# A minibinder against the helical face of ribosomal protein uS9

The target is uS9, a protein of the small ribosomal subunit of Candida albicans. The site is a mostly helical surface where nonpolar side chains lie among charged ones.

Target sequence: MSTQSVQTFGKKKTATAVAHVKAGKGLIKINGSPITLVQPEILRFKVYEPLTLVGLDKFQGIDIRVKVTGGGHVSQVYAIRQAIAKGLVAYHQKYVDEASKNELKKIFASYDKTLLVADSRRMEPKKFGGRGARARFQKSYR

Starting 63-residue minibinder: GYEREIIRMLRLLIEAVRKYGVSADFNLDILRDVERYVKRRGNERLMRAARRARRILEELRSQ

Backbone model:
Amino acid sequence: MSTQSVQTFGKKKTATAVAHVKAGKGLIKINGSPITLVQPEILRFKVYEPLTLVGLDKFQGIDIRVKVTGGGHVSQVYAIRQAIAKGLVAYHQKYVDEASKNELKKIFASYDKTLLVADSRRMEPKKFGGRGARARFQKSYR
Amino acid sequence: GYEREIIRMLRLLIEAVRKYGVSADFNLDILRDVERYVKRRGNERLMRAARRARRILEELRSQ
Repeated sequence: MSTQSVQTFGKKKTATAVAHVKAGKGLIKINGSPITLVQPEILRFKVYEPLTLVGLDKFQGIDIRVKVTGGGHVSQVYAIRQAIAKGLVAYHQKYVDEASKNELKKIFASYDKTLLVADSRRMEPKKFGGRGARARFQKSYR
Repeated sequence: GYEREIIRMLRLLIEAVRKYGVSADFNLDILRDVERYVKRRGNERLMRAARRARRILEELRSQ
């Protein structure tokens, strides 16, 4: 009997979060700790955004375990919330139905596209890598 | 700052119920945590904003 599960990824800067979503009883853990223990508190509210947007009832039938590495606290929280939102959408796509999946995507995208799409504002080197331009811009302001 | 994030969260709690039709019950539980947080900070403006959000959410729940 195959287990109903999906795996999704969230990323922000160098932070990467992997969400493992399975049928379950509403458990949500981040690196082994319950989501309610995320610190600092202000960032905990940020992680709650997917739950707040679609309602806790959408999470009562699944367990989500997130592993997050890299980046700082803020980047990790953005990666985590993305992984959770994508995980719920992917679970509905695979195991529920297309209509419920589309509804969730619409709600998440309407609030904040970065819940579903990586923010690619990691800076790429400028193409004008000339002598003065490169030196001027390498470290101090970008 | 934390103030902007609290305002954003307060707006989200209301918007989720108004726009997307989620149950206000969970959002009122989160609001309690936000109220506790802003009270510990002693921030009168945010405490007033949280009270407005509670009034709105309670009204939406009773509809």

Binder helix 1 runs from target I42 and F45, past E49 and T52, to L53 and I107. Helix 2 returns from target L56 toward E41. All structures and binding effects here are model predictions, and experiments might show otherwise. Each mutant is compared with the parent sequence, the best design up to that point.

## The helices on either side of the binder's loop

The first mutant combines Y20->W and F26->V, and predicted binding is greatly reduced. In the parent sequence, Y20 on helix 1 rests against target L53, I107 and S110 and hydrogen-bonds to S110, while F26 on helix 2 meets target L51 and L56. The mutant cannot be placed reliably, so the effects of the larger ring and the smaller valine cannot be separated.

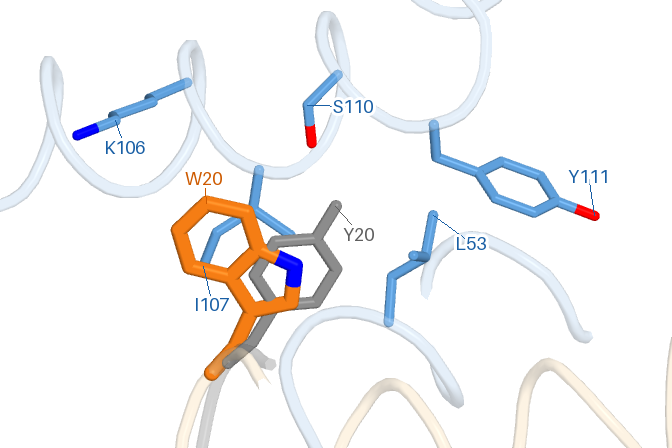
Y20->W near target L53, I107 and S110, with the old side chain gray, the new one orange and target residues blue. The close-ups each come from a single predicted structure, whose polar contacts are dashed; the text follows the consensus of the predictions, so the two can differ.

Together, M9->L, K19->R and F26->E are predicted to be very harmful. On helix 1, M9 originally touches target F45, and K19 has no steady partner. Glutamate replaces the ring beside target L51 and L56 with a charge, but no dependable binding geometry emerges, and no single substitution can be blamed.

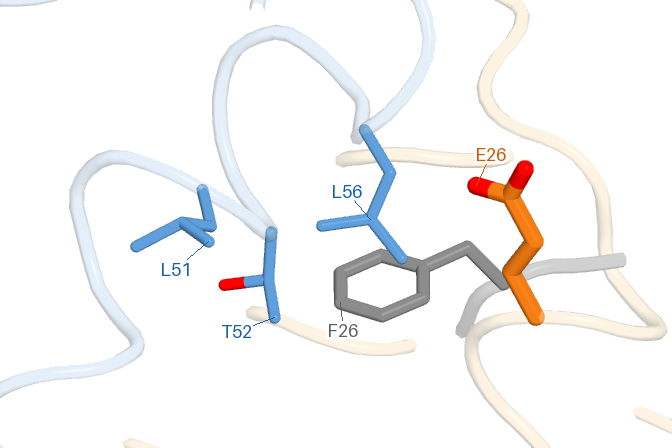
F26->E beside target L51, T52 and L56.

## The inner face of helix 2

V34->I gives a poorer predicted binder. Either side chain contacts target F45. Elsewhere, binder Y2 loses target I42 while binder M9 gains target E49, among other changes, and this mixed picture does not clearly explain the result.

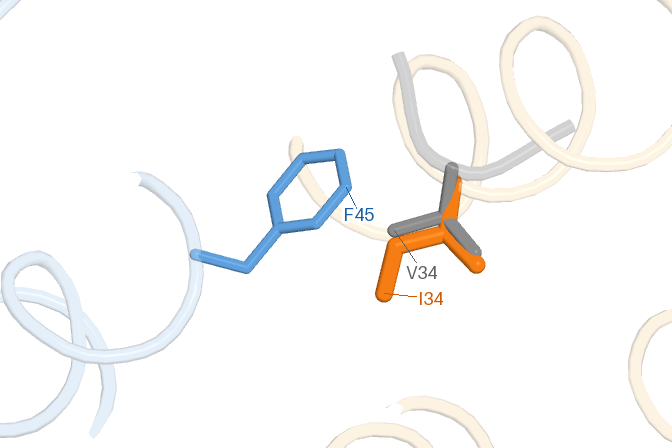
V34->I next to target F45.

F26->W is predicted to destabilize the complex. Tryptophan keeps the contact with target L56 but loses L51. The larger ring may fit this nonpolar patch less well, and new contacts along helix 1 apparently do not compensate.

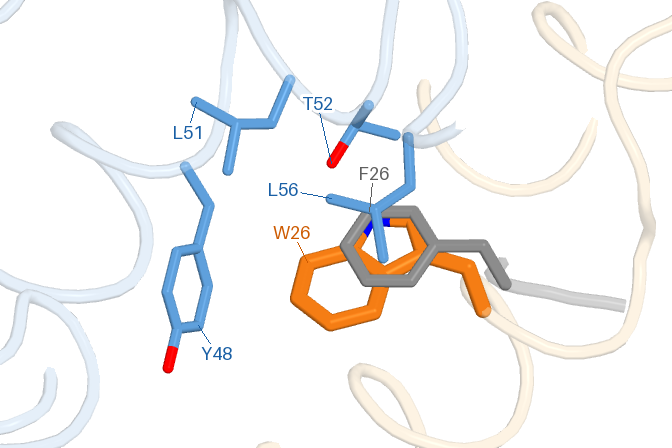
F26->W among target Y48, L51, T52 and L56.

With N27->Y, predicted binding is reduced. Asparagine only grazes target T52, whereas tyrosine lies against it. However, the binder shifts, and its E5 loses both target I42 and a salt bridge to K46. The added bulk may make a local contact at the expense of the overall fit.

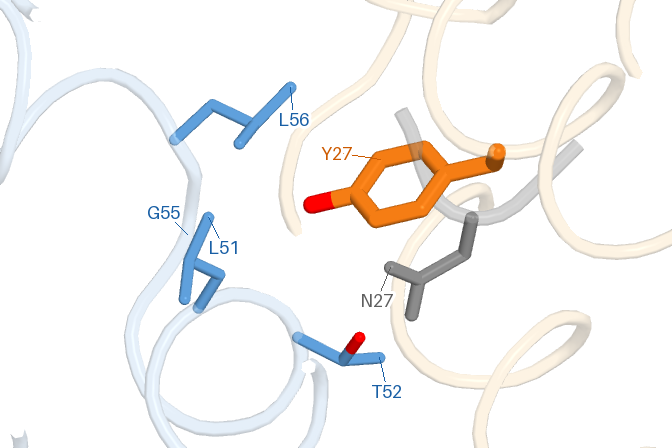
N27->Y near target L51, T52, G55 and L56.

## The middle of helix 1

A16->S is predicted to be helpful, and this mutant becomes the parent sequence. Alanine touches target L53, whereas serine sits against T52 and hydrogen-bonds to its backbone. The likely benefit is a hydroxyl that satisfies a main-chain polar group while adding little volume.

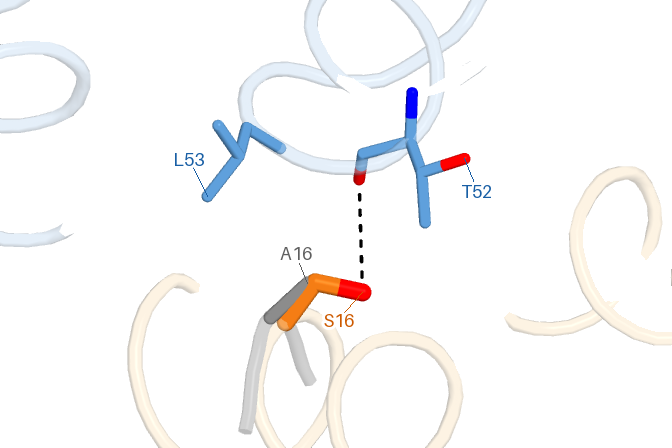
A16->S beside target T52 and L53.

R8->Q is predicted to destabilize the complex severely. Although close to the positive target K46, arginine forms salt bridges with target E49 and D112 and a hydrogen bond with Y111. The shorter, neutral glutamine holds no steady contact, and binder E5 and I6 lose their links to target K46 and F45, respectively. Arginine's reach and charge probably help seat this end of the helix.

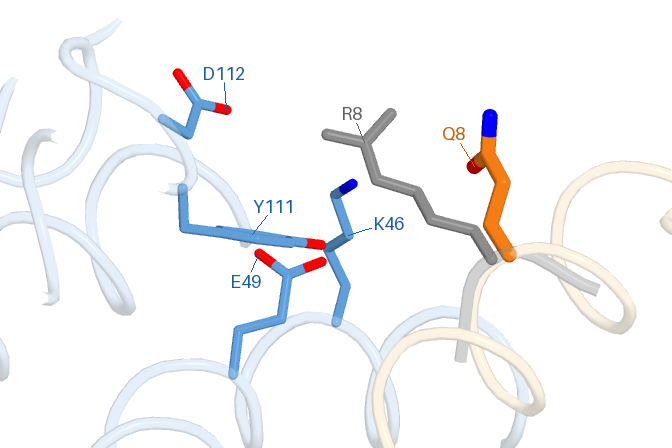
R8->Q among target K46, E49, Y111 and D112.

## Helix 2 and the end of helix 1

The pair N27->D and V34->I yields a poorer predicted binder. The old side chains brush target T52 and contact F45, respectively, but neither replacement keeps a steady partner. The binder shifts, and its E5 parts from target I42 and K46. V34->I was unfavorable alone, so the aspartate need not be responsible.

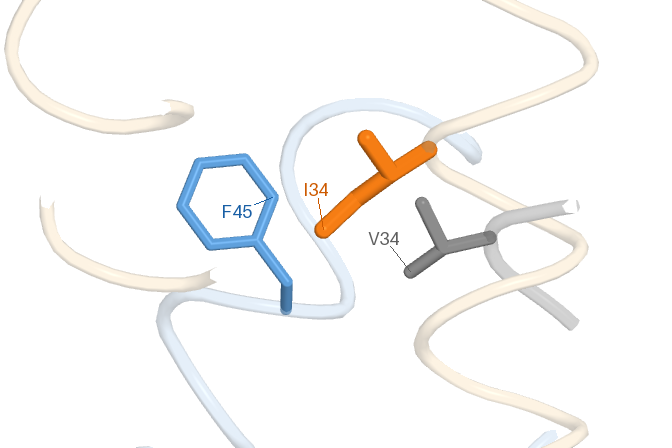
V34->I shown with target F45.

Y20->F leaves predicted binding essentially unchanged. The ring still meets target I107, but removing the hydroxyl ends the hydrogen bond to S110, which therefore seems dispensable. Binder R8 also loses its salt bridges and hydrogen bond in this model, a warning against explaining its value by those bonds alone.

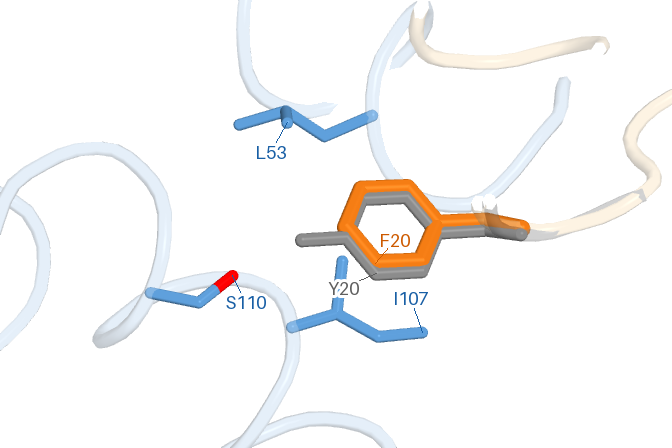
Y20->F near target L53, I107 and S110.

Combining Y20->F with V34->I is predicted to be harmless, though without benefit. F20 lacks the bond to target S110 but touches L53 and I107, and I34 retains target F45. The contacts do not show why isoleucine is tolerated this time. The parent sequence still carries only A16->S.

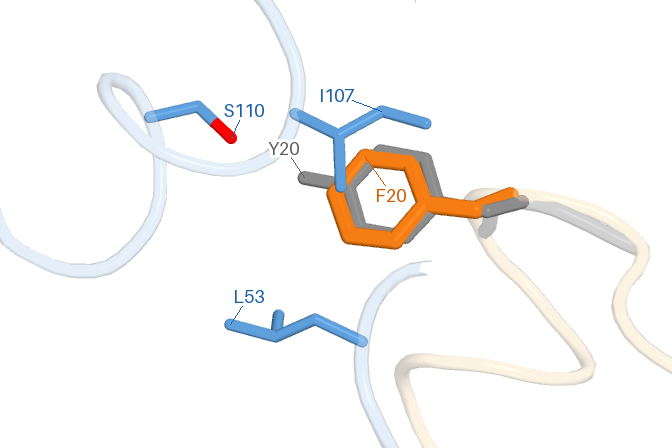
Y20->F in the double mutant, with target L53, I107 and S110.

## The charged rim and the nonpolar center

With E5->T and E15->R, both on helix 1, predicted binding is slightly improved, and both are carried forward. Binder E5 pairs with target K46 but also lies near the negative E49. Threonine gives up attraction and repulsion alike while keeping the contact with target I42. Binder R15 just reaches target S110 and Y111, where glutamate had no steady contact. Less negative charge near the target's acidic residues may help, but neither substitution is isolated.

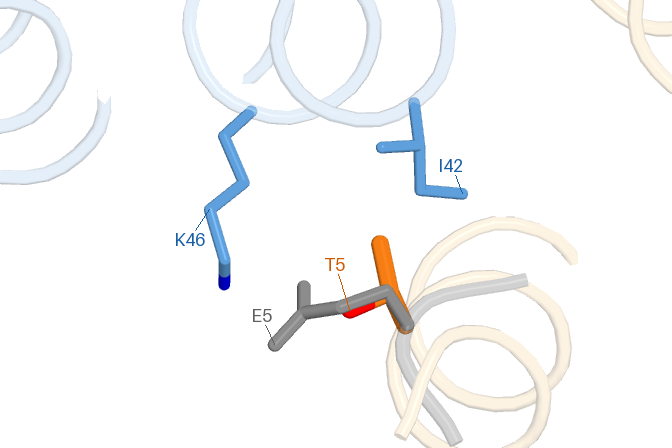
E5->T beside target I42 and K46.

The mutant carrying M9->L, A24->G and F26->E is a better predicted binder and becomes the parent sequence. Where methionine meets target F45, leucine also reaches Y48 and E49. Binder position 24, in the loop, has no steady contact before or after. E26 keeps target L56 but loses L51, and binder Y20 leaves target I107 to take over V54 and G55 from binder V22.

Broader packing by leucine is a plausible contributor. Yet M9->L and F26->E also appeared in the very unfavorable second mutant, so their effect seems to depend on the surrounding sequence, perhaps on the flexible glycine or the substitutions retained since.

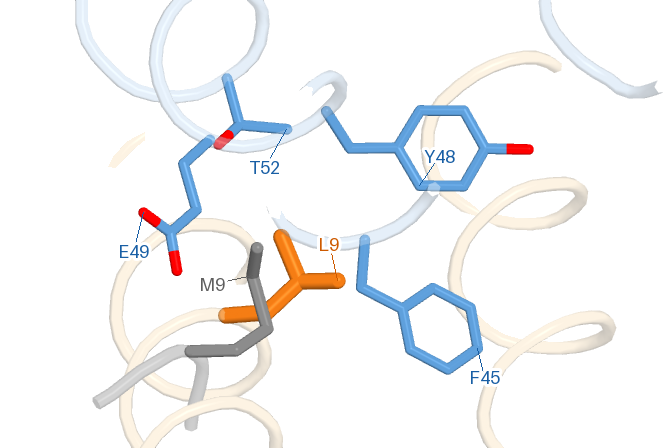
M9->L among target F45, Y48, E49 and T52.

L9->S is predicted to be highly harmful. Leucine nestles against target F45, Y48 and E49, whereas the serine mutant has no reliable placement. A small polar group presumably cannot cover this largely aromatic surface as leucine or methionine can.

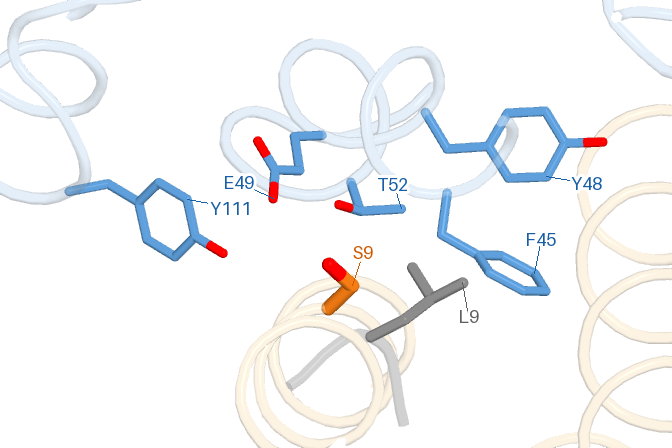
L9->S near target F45, Y48, E49, T52 and Y111.

## The ends of the interface

K19->R, Y20->F and Y37->F together leave predicted binding about the same, and the parent sequence is retained. Binder K19 only skims target I107, while arginine rests on it and forms a salt bridge with E103. F20 keeps target V54 and G55 and adds I107. On helix 2, F37 keeps target E41 and F45 but loses I42. Binder R8 also loses target E49 and Y111, so gains and losses may cancel.

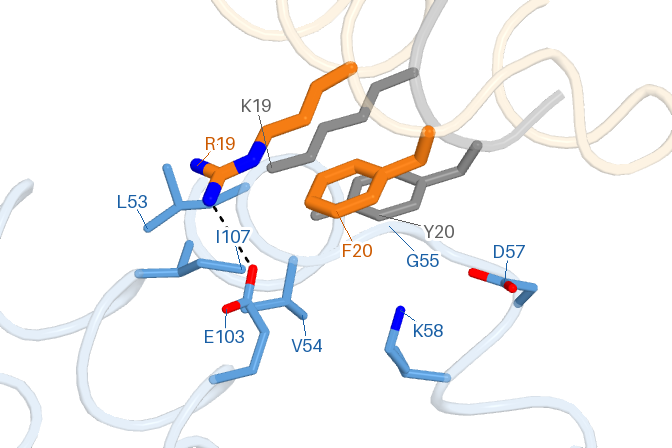
Y20->F and K19->R near target V54, G55, E103 and I107.

## The whole interface

The best design carries E5->T, M9->L, E15->R, A16->S, A24->G and F26->E. It is a far better predicted binder than the starting design, although confidence in its modelled interface is only moderate.

Final sequence: GYERTIIRLLRLLIRSVRKYGVSGDENLDILRDVERYVKRRGNERLMRAARRARRILEELRSQ

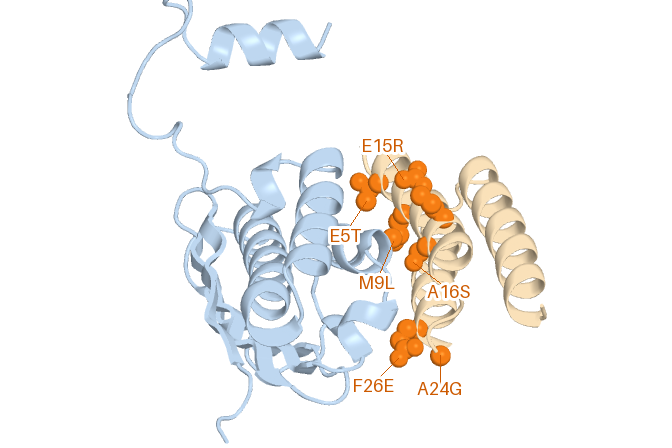
The final complex, with the target pale blue, the binder pale orange and side chains that differ from the start as orange spheres.

On binder helix 1, the predictions favor arginine at position 8 near target E49 and Y111, a sizeable nonpolar residue such as leucine at 9 against target F45 and Y48, and serine at 16 to bond with the backbone of target T52. Neutral threonine at 5 with arginine at 15 adds a little, and either tyrosine or phenylalanine serves at 20.

Binder Y2, I6, L12, L13, I30, V34 and Y37 extend the nonpolar face, while D33 and R40 form salt bridges with target R44 and E41, respectively. Most of these roles rest on modelled contacts alone.

The predictions disfavor glutamine at binder position 8, serine at 9, and extra bulk on helix 2, namely tryptophan at 26, tyrosine at 27 and, less consistently, isoleucine at 34. They support glutamate at 26 only in the company of the other retained substitutions.